# Designing a minibinder for a PTS sugar transporter subunit

The target is PTS sugar transporter subunit IIA from Lactobacillus.

Target sequence: MTQLAGESAFCQQILQQMTLQPIGSQGMDMNAVLSAIVTAVPDEYVKDRLEVAQRLKKRLDLAPLGLPGSHLALLHTRTRAVSKCFFAIYDLAEPIAMTAMDQSKIMVKRQLLLLAPEDLPEASANVLGMISSFLVMSDQTLQLFESGNCQEIAAAIAQQYLGQVTQRLNQARGQS

Starting binder sequence: MKTFKQLKDFTDFLVEEYVDKDKELPSVEEVIELAKKKAPEQEPFDIVKVVVTLRVARKKKEEQ

Backbone model:
């Protein structure tokens, strides 16, 4: 009961915070876009902006972040340099070539950003795990993140969370 | 019990256990539960890369 209350509160908080906005990318590579993205994050979410940028750059350098068969890429880090969770979506003014997770080349048009503090409560982690699951659940959910507006994406996430809660409650009744 | 400190090693383990052996891929929920047990230091959003890598590996094998 307390776990579900914490999850519901965080889910509401992150969906109310979630933003979708254009970001300049003309003449830029992904490292330059990354820098612009970190600059655009409001001060209340970041304790050390340079550290956040460095961590995101390290993830970009270590492994491809593009989602195959799409125009999406995912940037994320969990660090003490983040004050509280920040979920944002950026529409790139110009598409940028990027290597996808299957080593194919894609043109990224939309960048997803997730920042998380190091001391992330389990309830928050469960909700972020649900959002991750939803992103890759089907071609339809991937397409929603790729082309939906902020309200459509937030509403779909809320409905997915509600469905998962219902399923967990039904399983508890079936077992007891 | 074998655990993995790096996401790549955990992902490679799953590719070996499911794709290489022609098993039905685990659901996203099953991947999350496996990661809690076998790769506890990974971040929640790392699961996206694991799931995508499994699906890509399955598709490539089916296209051979």
């Amino acid at each position: 009961m307390t776990q579900l209350a914490g999850e519901s509160a965080f889910c509401q908080q992150i969906l109310q915070q979630m933003t979708l906005q254009p970001i300049g990318s003309q003449g830029m590579d992904m490292n330059a876009v990354l820098s612009a993205i970190v600059t655009a994050v409001p001060d209340e979410y970041v304790k050390d902006r340079l550290e956040v940028a460095q961590r995101l750059k390290k993830r970009l350098d270590l492994a491809p972040l593009g989602l195959p068969g799409s125009h999406l890429a995912l940037l994320h880090t969990r660090t003490r340099a983040v004050s509280k969770c920040f979920f944002a979506i950026y529409d790139l003014a110009e598409p940028i070539a990027m290597t996808a997770m299957d080593q194919s080349k894609i043109m990224v048009k939309r960048q997803l950003l997730l920042l998380a503090p190091e001391d992330l409560p389990e309830a928050s982690a469960n909700v972020l795990g649900m959002i991750s699951s939803f992103l890759v659940m089907s071609d339809q959910t991937l397409q929603l993140f790729e082309s939906g507006n902020c309200q459509e994406i937030a509403a779909a996430i809320a409905q997915q969370y509600l469905g998962q809660v219902t399923q967990r409650l039904n399983q508890a009744r079936g077992q007891s | 019990m074998k655990t993995f400190k790096q996401l790549k090693d955990f992902t490679d383990f799953l590719v070996e256990e499911y794709v290489d052996k022609d098993k039905e891929l685990p659901s996203v929920e099953e991947v999350i539960e496996l990661a809690k047990k076998k790769a506890p230091e990974q971040e929640p959003f790392d699961i996206v890369k694991v799931v995508v890598t499994l699906r890509v590996a399955r598709k490539k094998k089916e296209e051979q």

All structures and binding outcomes here come from computer modelling, and none is an experimental measurement.

## Helices 2 and 3

The first mutant, p.Asp46Asn, underperforms the starting design in silico. Asp46, in the binder's helix 3, forms a salt bridge with the target's Arg59. Asparagine is similar in size but neutral, and it only grazes target Arg59 and His76. Binder Glu43 also loses its hydrogen bond to the backbone of target Arg78. These lost polar contacts probably explain the decline, and the starting design remains the baseline.

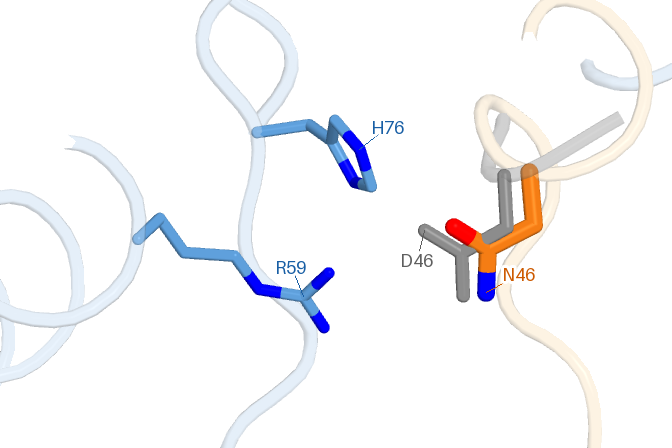
The p.Asp46Asn mutation beside target Arg59 and His76, with the old side chain in gray, the new one in orange and target residues in blue. Dashes in these pictures mark polar contacts in a single prediction; a bond that most other predictions lack is treated as absent in the text.

With p.Val28Gln, predicted affinity is about the same. Val28, in binder helix 2, rests against Ser133 and Val136 on a target helix. Glutamine hydrogen-bonds to Ser133 but gives up Val136, and the pose shifts. Binder Leu7 and Thr11 reach target Met101, while binder Val52 and Val56 part from target Met101 and Asp102. Gains and losses appear to cancel, and valine stays.

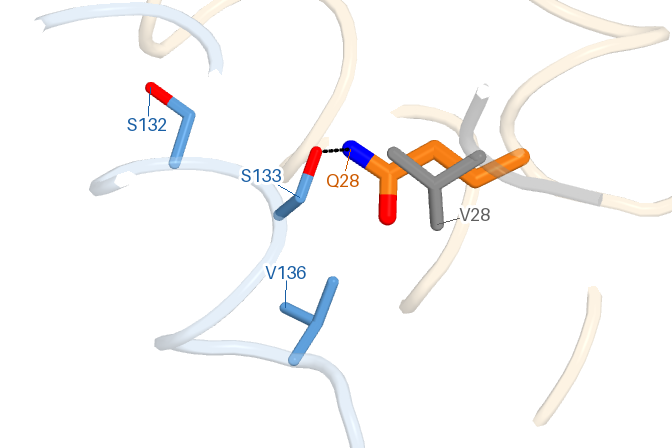
The p.Val28Gln mutation with target Ser132, Ser133 and Val136.

The calculation disfavors p.Lys60Phe. Lys60, in binder helix 3, has no lasting contact with the target, and the phenylalanine mutant cannot be placed with confidence. Trading a charged side chain for an aromatic one may affect the binder itself, but the contacts offer no explanation. Lysine is retained.

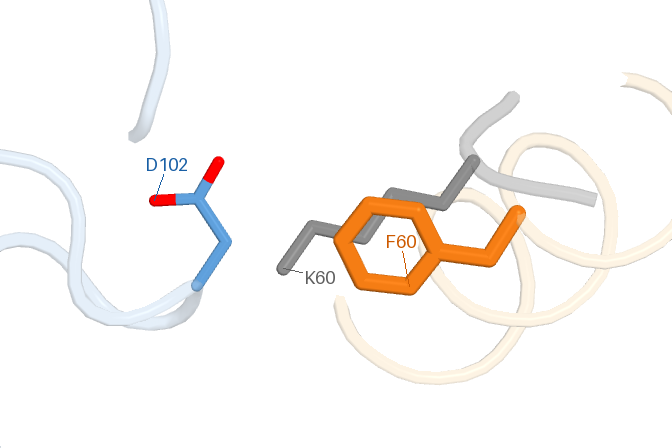
The p.Lys60Phe mutation with target Asp102.

Next, p.Ile32Val comes out ahead in the prediction and becomes the baseline. In binder helix 2, isoleucine brushes the target's Gly129, whereas valine, shorter by one carbon, brushes Ser133. Neither contact is substantial, so the cause is uncertain. A smaller side chain may fit more easily against a helix that presents glycine and serine.

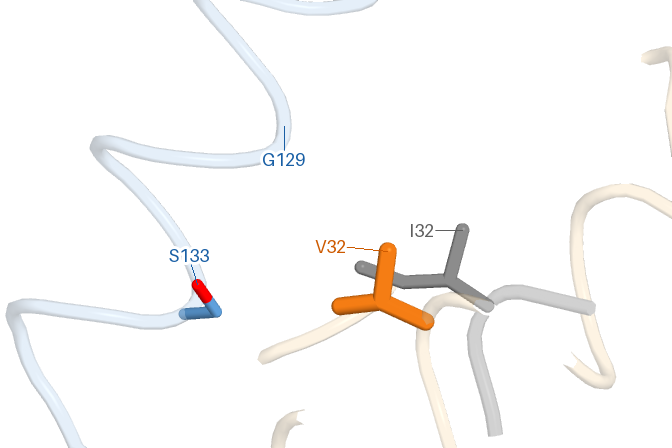
The p.Ile32Val mutation with target Gly129 and Ser133.

## The loop before helix 3 and the flanking helix 2

The p.Glu43Arg mutant is less likely to bind than the baseline, by the model. Glu43 lies in the binder loop between helices 2 and 3, where it forms a salt bridge with target Arg59 and leans on Arg78. Arginine still leans on Arg78, but brings a positive charge close to the target's Arg55 and Arg59. Attraction probably turns into repulsion, and glutamate stays.

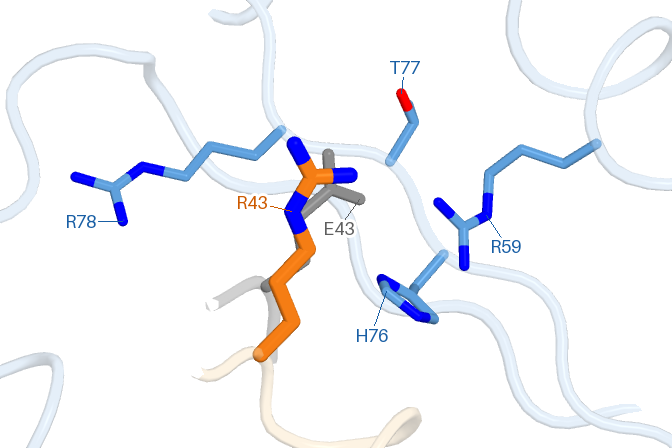
The p.Glu43Arg mutation with target Arg59, His76, Thr77 and Arg78.

Predicted affinity is much lower for p.Lys36Asn, which is dropped. From binder helix 2, the long lysine just reaches target Asn126, while the shorter asparagine makes no persistent contact. So faint a contact hardly accounts for so large a fall. Asparagine is also a poorer helix former, which may contribute.

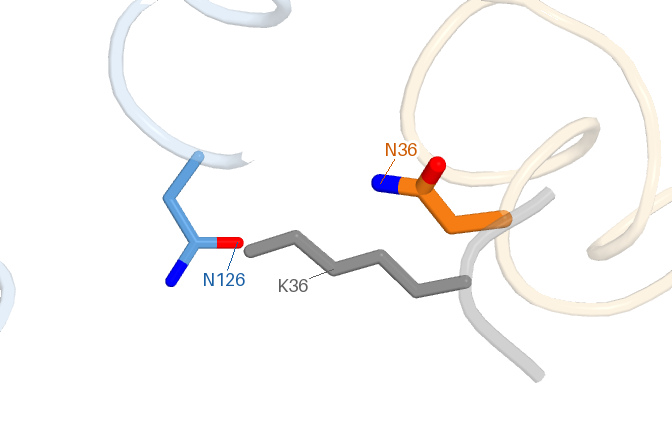
The p.Lys36Asn mutation with target Asn126.

The calculation finds little to choose between p.Glu29Gln and the baseline. Glu29, also in binder helix 2, skims target Met137, and glutamine skims target Gln164 instead. With either residue only loosely engaged, the charge seems to matter little. The baseline keeps glutamate.

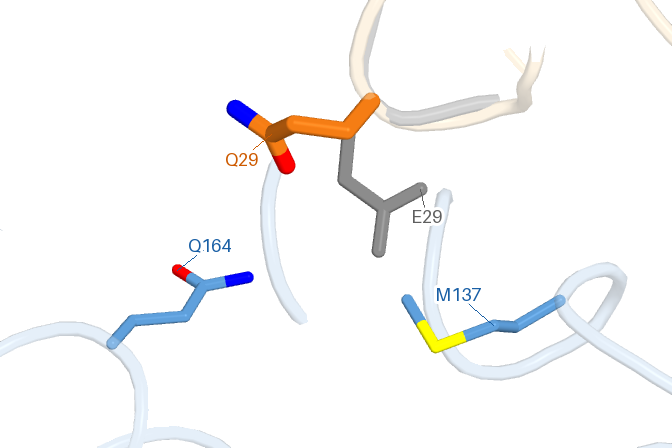
The p.Glu29Gln mutation with target Met137 and Gln164.

The p.Phe45Tyr mutant comes out behind in the prediction and is set aside. Phe45 extends from the binder loop onto the target's strand residues Leu74, His76 and Leu114, and onto helical Ser132. Tyrosine keeps His76 and Leu114 but loses Leu74 and Ser132. This largely nonpolar pocket seems to fit phenylalanine closely, leaving no good place for an added hydroxyl.

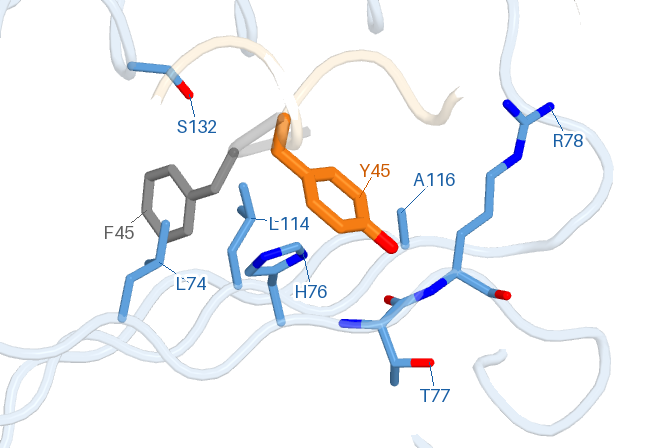
The p.Phe45Tyr mutation with target Leu74, His76, Leu114 and Ser132 among its neighbors.

## Position 28 in helix 2

The calculation strongly favors p.Val28Ala, which joins Val32 in the baseline. Alanine keeps valine's contact with target Ser133 and relinquishes Val136, while binder Val32 now packs against target Gly129. Removing bulk plausibly lets the two helices settle closer together. Alanine also suits a helix better than branched valine does.

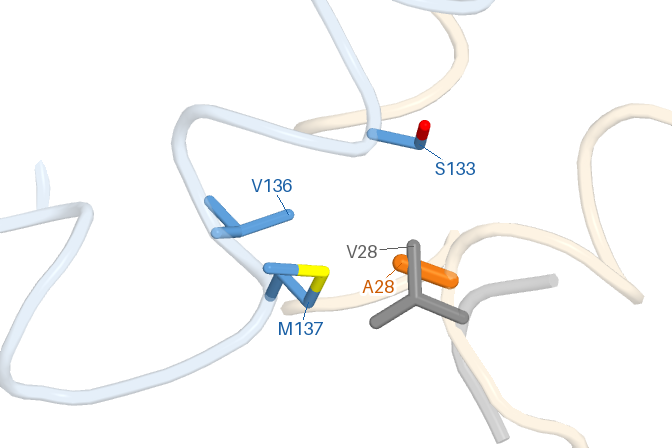
The p.Val28Ala mutation with target Ser133, Val136 and Met137.

At the same position, p.Ala28Leu falls far behind the new baseline in silico. Leucine still touches target Ser133, but the pose moves. Binder Leu7 and Thr11 meet target Met101, and binder Lys8 meets target Gln103. Meanwhile, binder Val32 leaves target Gly129, and the hydrogen bonds from binder Lys36 to target Asn126 and from the binder's Pro44 backbone to target Ser132 disappear.

Both leucine and glutamine thus displace the binder, which suggests that space here is tight. Glutamine's hydrogen bond may be what lets it match valine. Alanine is carried forward.

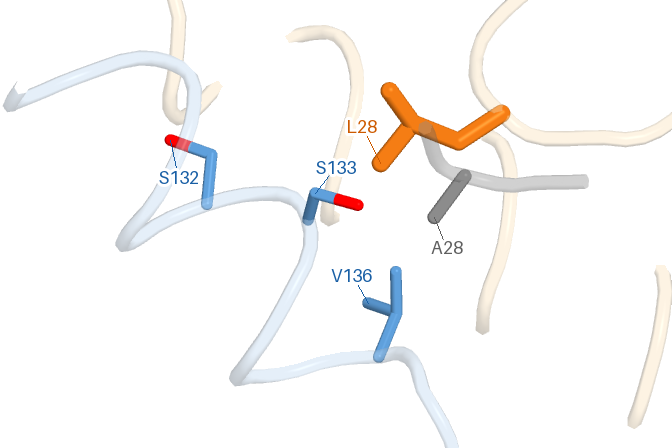
The p.Ala28Leu mutation with target Ser132, Ser133 and Val136.

## Loop positions 43 and 44

For p.Glu43His, predicted affinity is lower. In the current baseline, binder Glu43 lies against target Thr77 and Arg78 and hydrogen-bonds to the Arg78 backbone. Histidine spreads onto target His76 and Leu114 as well, and binder Asp46 gains a hydrogen bond to His76. These additions apparently fail to repay the loss of the backbone bond and the negative charge, so Glu43 stays.

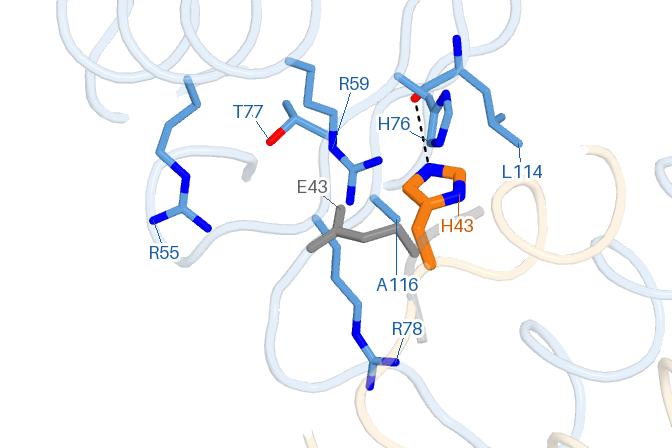
The p.Glu43His mutation with nearby target residues, including His76, Thr77, Arg78 and Leu114.

The p.Glu43Ile mutant underperforms in silico and is discarded. Isoleucine covers target His76, Thr77 and Arg78, but its hydrocarbon side chain cannot accept a hydrogen bond from the Arg78 backbone. Nonpolar packing seems a poor substitute in this arginine-rich region.

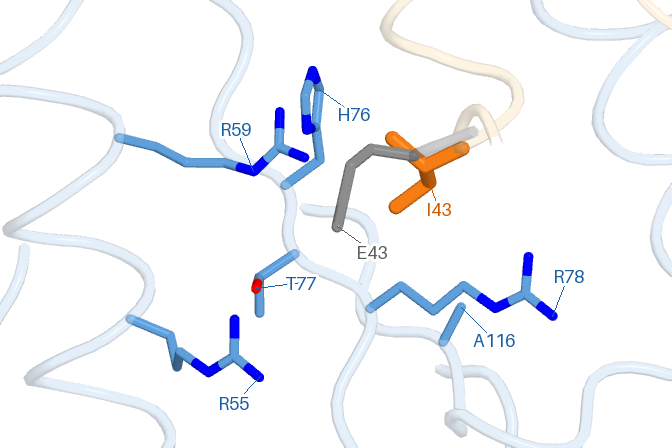
The p.Glu43Ile mutation with nearby target residues, including His76, Thr77 and Arg78.

The model rates p.Glu43Trp as less likely to bind, leaving the baseline unchanged. The large indole ring contacts target His76, Arg78, Leu114, Ala116 and Leu128, yet the bond to the Arg78 backbone is again absent. Arginine, histidine, isoleucine and tryptophan all lack glutamate's carboxylate, which suggests that charge and hydrogen bonding matter more here than surface covered.

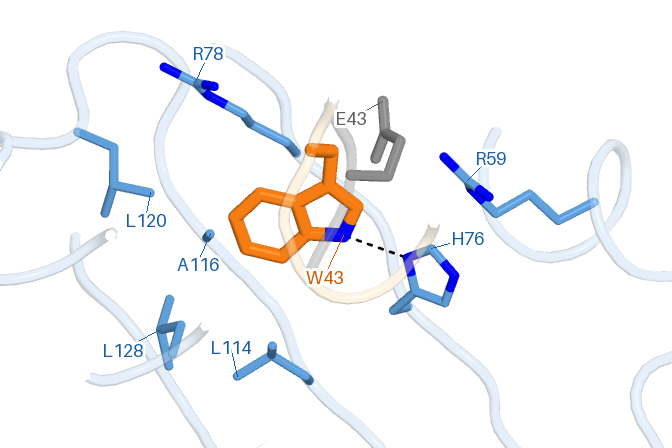
The p.Glu43Trp mutation with nearby target residues, including His76, Arg78, Leu114, Ala116 and Leu128.

One residue along, p.Pro44Asn is disfavored by the calculation. The binder's backbone hydrogen bond to target Ser132 survives, and asparagine adds packing against target Leu128, so the contacts do not explain the result. Proline restricts backbone motion and may hold the loop in a useful shape. It remains in the baseline.

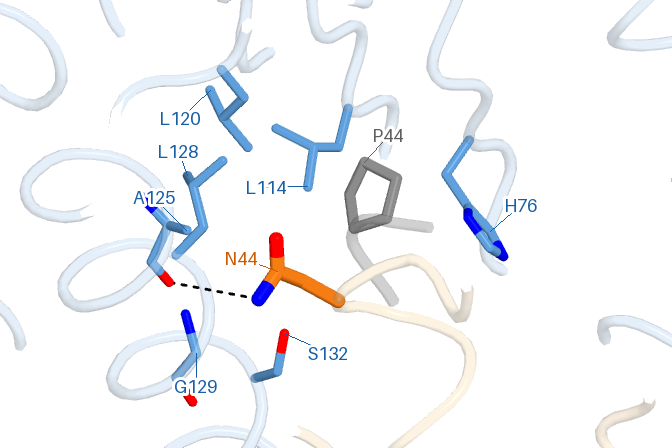
The p.Pro44Asn mutation with nearby target residues, including Leu128 and Ser132.

## Position 49 and the loop pocket

The p.Lys49Phe mutant outperforms the baseline in silico and replaces it. In binder helix 3, lysine lightly touches target Ala63 and Met101, and phenylalanine adds only a glancing contact with target Arg59. The clearer changes lie elsewhere: Phe4, in binder helix 1, now packs against target Arg59, Leu62 and Ala63, while binder Asp46 loses its salt bridge to Arg59.

The benefit may therefore be indirect, with the new ring helping to position Phe4. Removing a positive charge near Arg59 could also help. The Asp46 salt bridge is evidently dispensable in this arrangement.

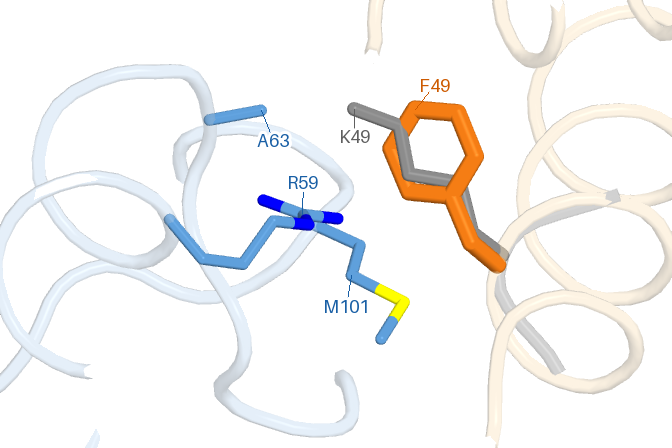
The p.Lys49Phe mutation with target Arg59, Ala63 and Met101.

With p.Phe49Leu, predicted affinity drops sharply, and phenylalanine is kept. Leucine packs more firmly on target Met101, and the salt bridge between binder Asp46 and target Arg59 returns. However, the light contacts with Arg59 and Ala63 vanish, and binder Pro44 leaves target Thr77. Leucine is also uncharged and nonpolar, so those properties alone seem insufficient. The ring's shape may matter, although the contacts explain the size of the drop poorly.

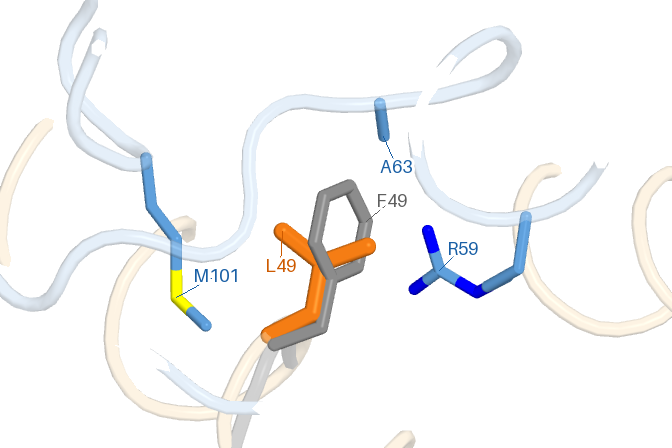
The p.Phe49Leu mutation with target Arg59, Ala63 and Met101.

Back in the loop, p.Phe45Ile is much less likely to bind, by the model, and is not adopted. Binder Phe45 now sits against target Leu74, His76, Leu112 and Leu114, and isoleucine fails to reach Leu112. The surrounding contacts reorganize. Binder Glu43 hydrogen-bonds to target His76 and binder Asp46 pairs with target Arg59, but binder Phe4 leaves Arg59, the binder's Gln42 backbone loses its bond to target Arg78, and Glu43 loses a salt bridge to target Arg55.

Taken with the tyrosine result, this suggests a pocket best filled by a flat, wholly nonpolar ring.

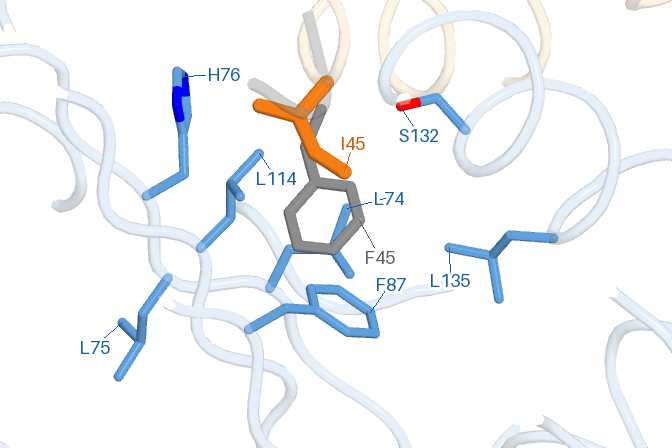
The p.Phe45Ile mutation with nearby target residues, including Leu74, His76 and Leu114.

## Helix 1 and the amino terminus

The p.Phe4Ala mutant trails the baseline in the prediction. Binder Phe4 spans target Arg59, Leu62 and Ala63, whereas alanine retains only Leu62. Binder Asp46 recovers its salt bridge to Arg59 and binder Val48 gains target Met101, apparently without making up the loss. The result supports a role for the ring on this target helix, and Phe4 stays.

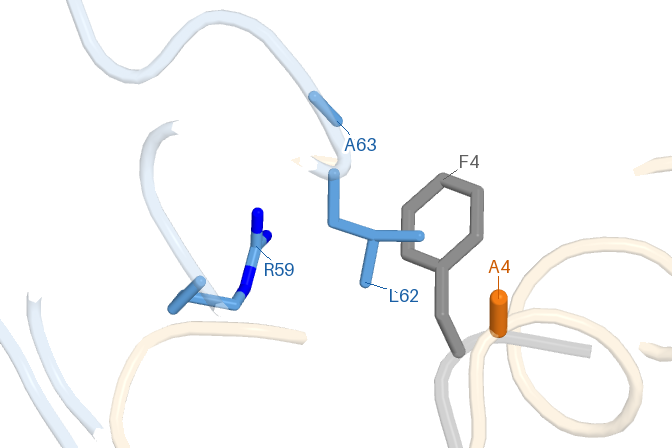
The p.Phe4Ala mutation with target Arg59, Leu62 and Ala63.

Predicted affinity is essentially unchanged by p.Lys2His. Lys2, in the loop at the start of the binder, forms a salt bridge with target Glu118, while histidine finds no stable partner. A charge pair on a flexible terminus probably contributes little. The baseline keeps lysine.

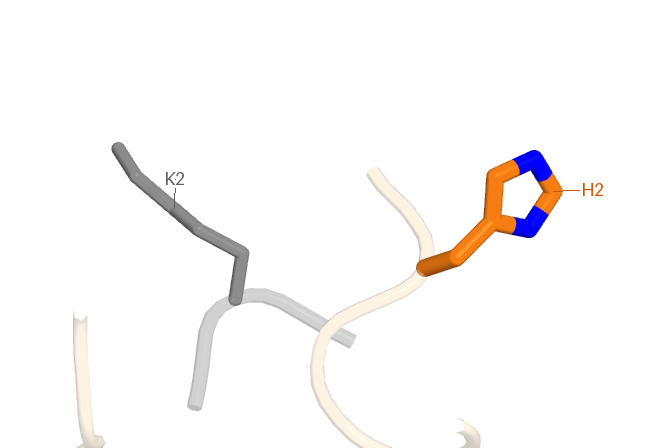
The p.Lys2His mutation, with the old binder laid onto the new pose and no target residue close enough to draw.

## The resulting interface

The best design carries p.Val28Ala, p.Ile32Val and p.Lys49Phe. It comes out far ahead of the starting design in the prediction, and its interface is modelled with confidence.

Final binder sequence: MKTFKQLKDFTDFLVEEYVDKDKELPSAEEVVELAKKKAPEQEPFDIVFVVVTLRVARKKKEEQ

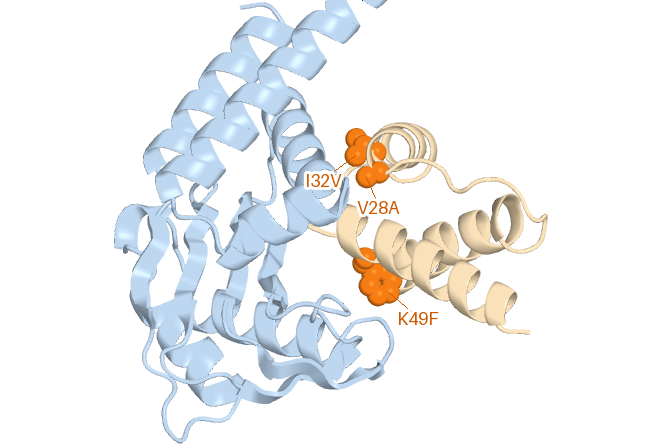
The whole final complex, with the target in pale blue, the binder in pale orange and the side chains that differ from the start as orange spheres.

The predictions favor a binder anchored by the loop between helices 2 and 3. Position 45 calls for phenylalanine against target Leu74, His76, Leu112 and Leu114. Proline is preferred over asparagine at 44, and an acidic glutamate at 43 meets target Arg55 and the Arg78 backbone.

Along helix 2, the model prefers small side chains facing target Gly129 and Ser133: alanine at 28 and valine at 32. It also prefers the long lysine at 36, which hydrogen-bonds to target Asn126. Near target Arg59 and Ala63, it favors phenylalanine at binder positions 4 and 49. Binder Val48, Val51 and Val52 add nonpolar packing across target Leu74, Val136, Pro68 and Met101, and binder Arg55 bonds to the Val136 backbone, though these positions are untested.

The predictions argue against bulk at binder position 28, positive or neutral replacements at 43, tyrosine or isoleucine at 45, leucine at 49 and phenylalanine at 60. They favor aspartate over asparagine at 46 in the starting design, and tolerate histidine at 2 and glutamine at 29. Added contacts alone are a poor guide: on this target, the calculation favors a close-fitting helix, well-placed aromatic rings and a negative charge beside the arginines.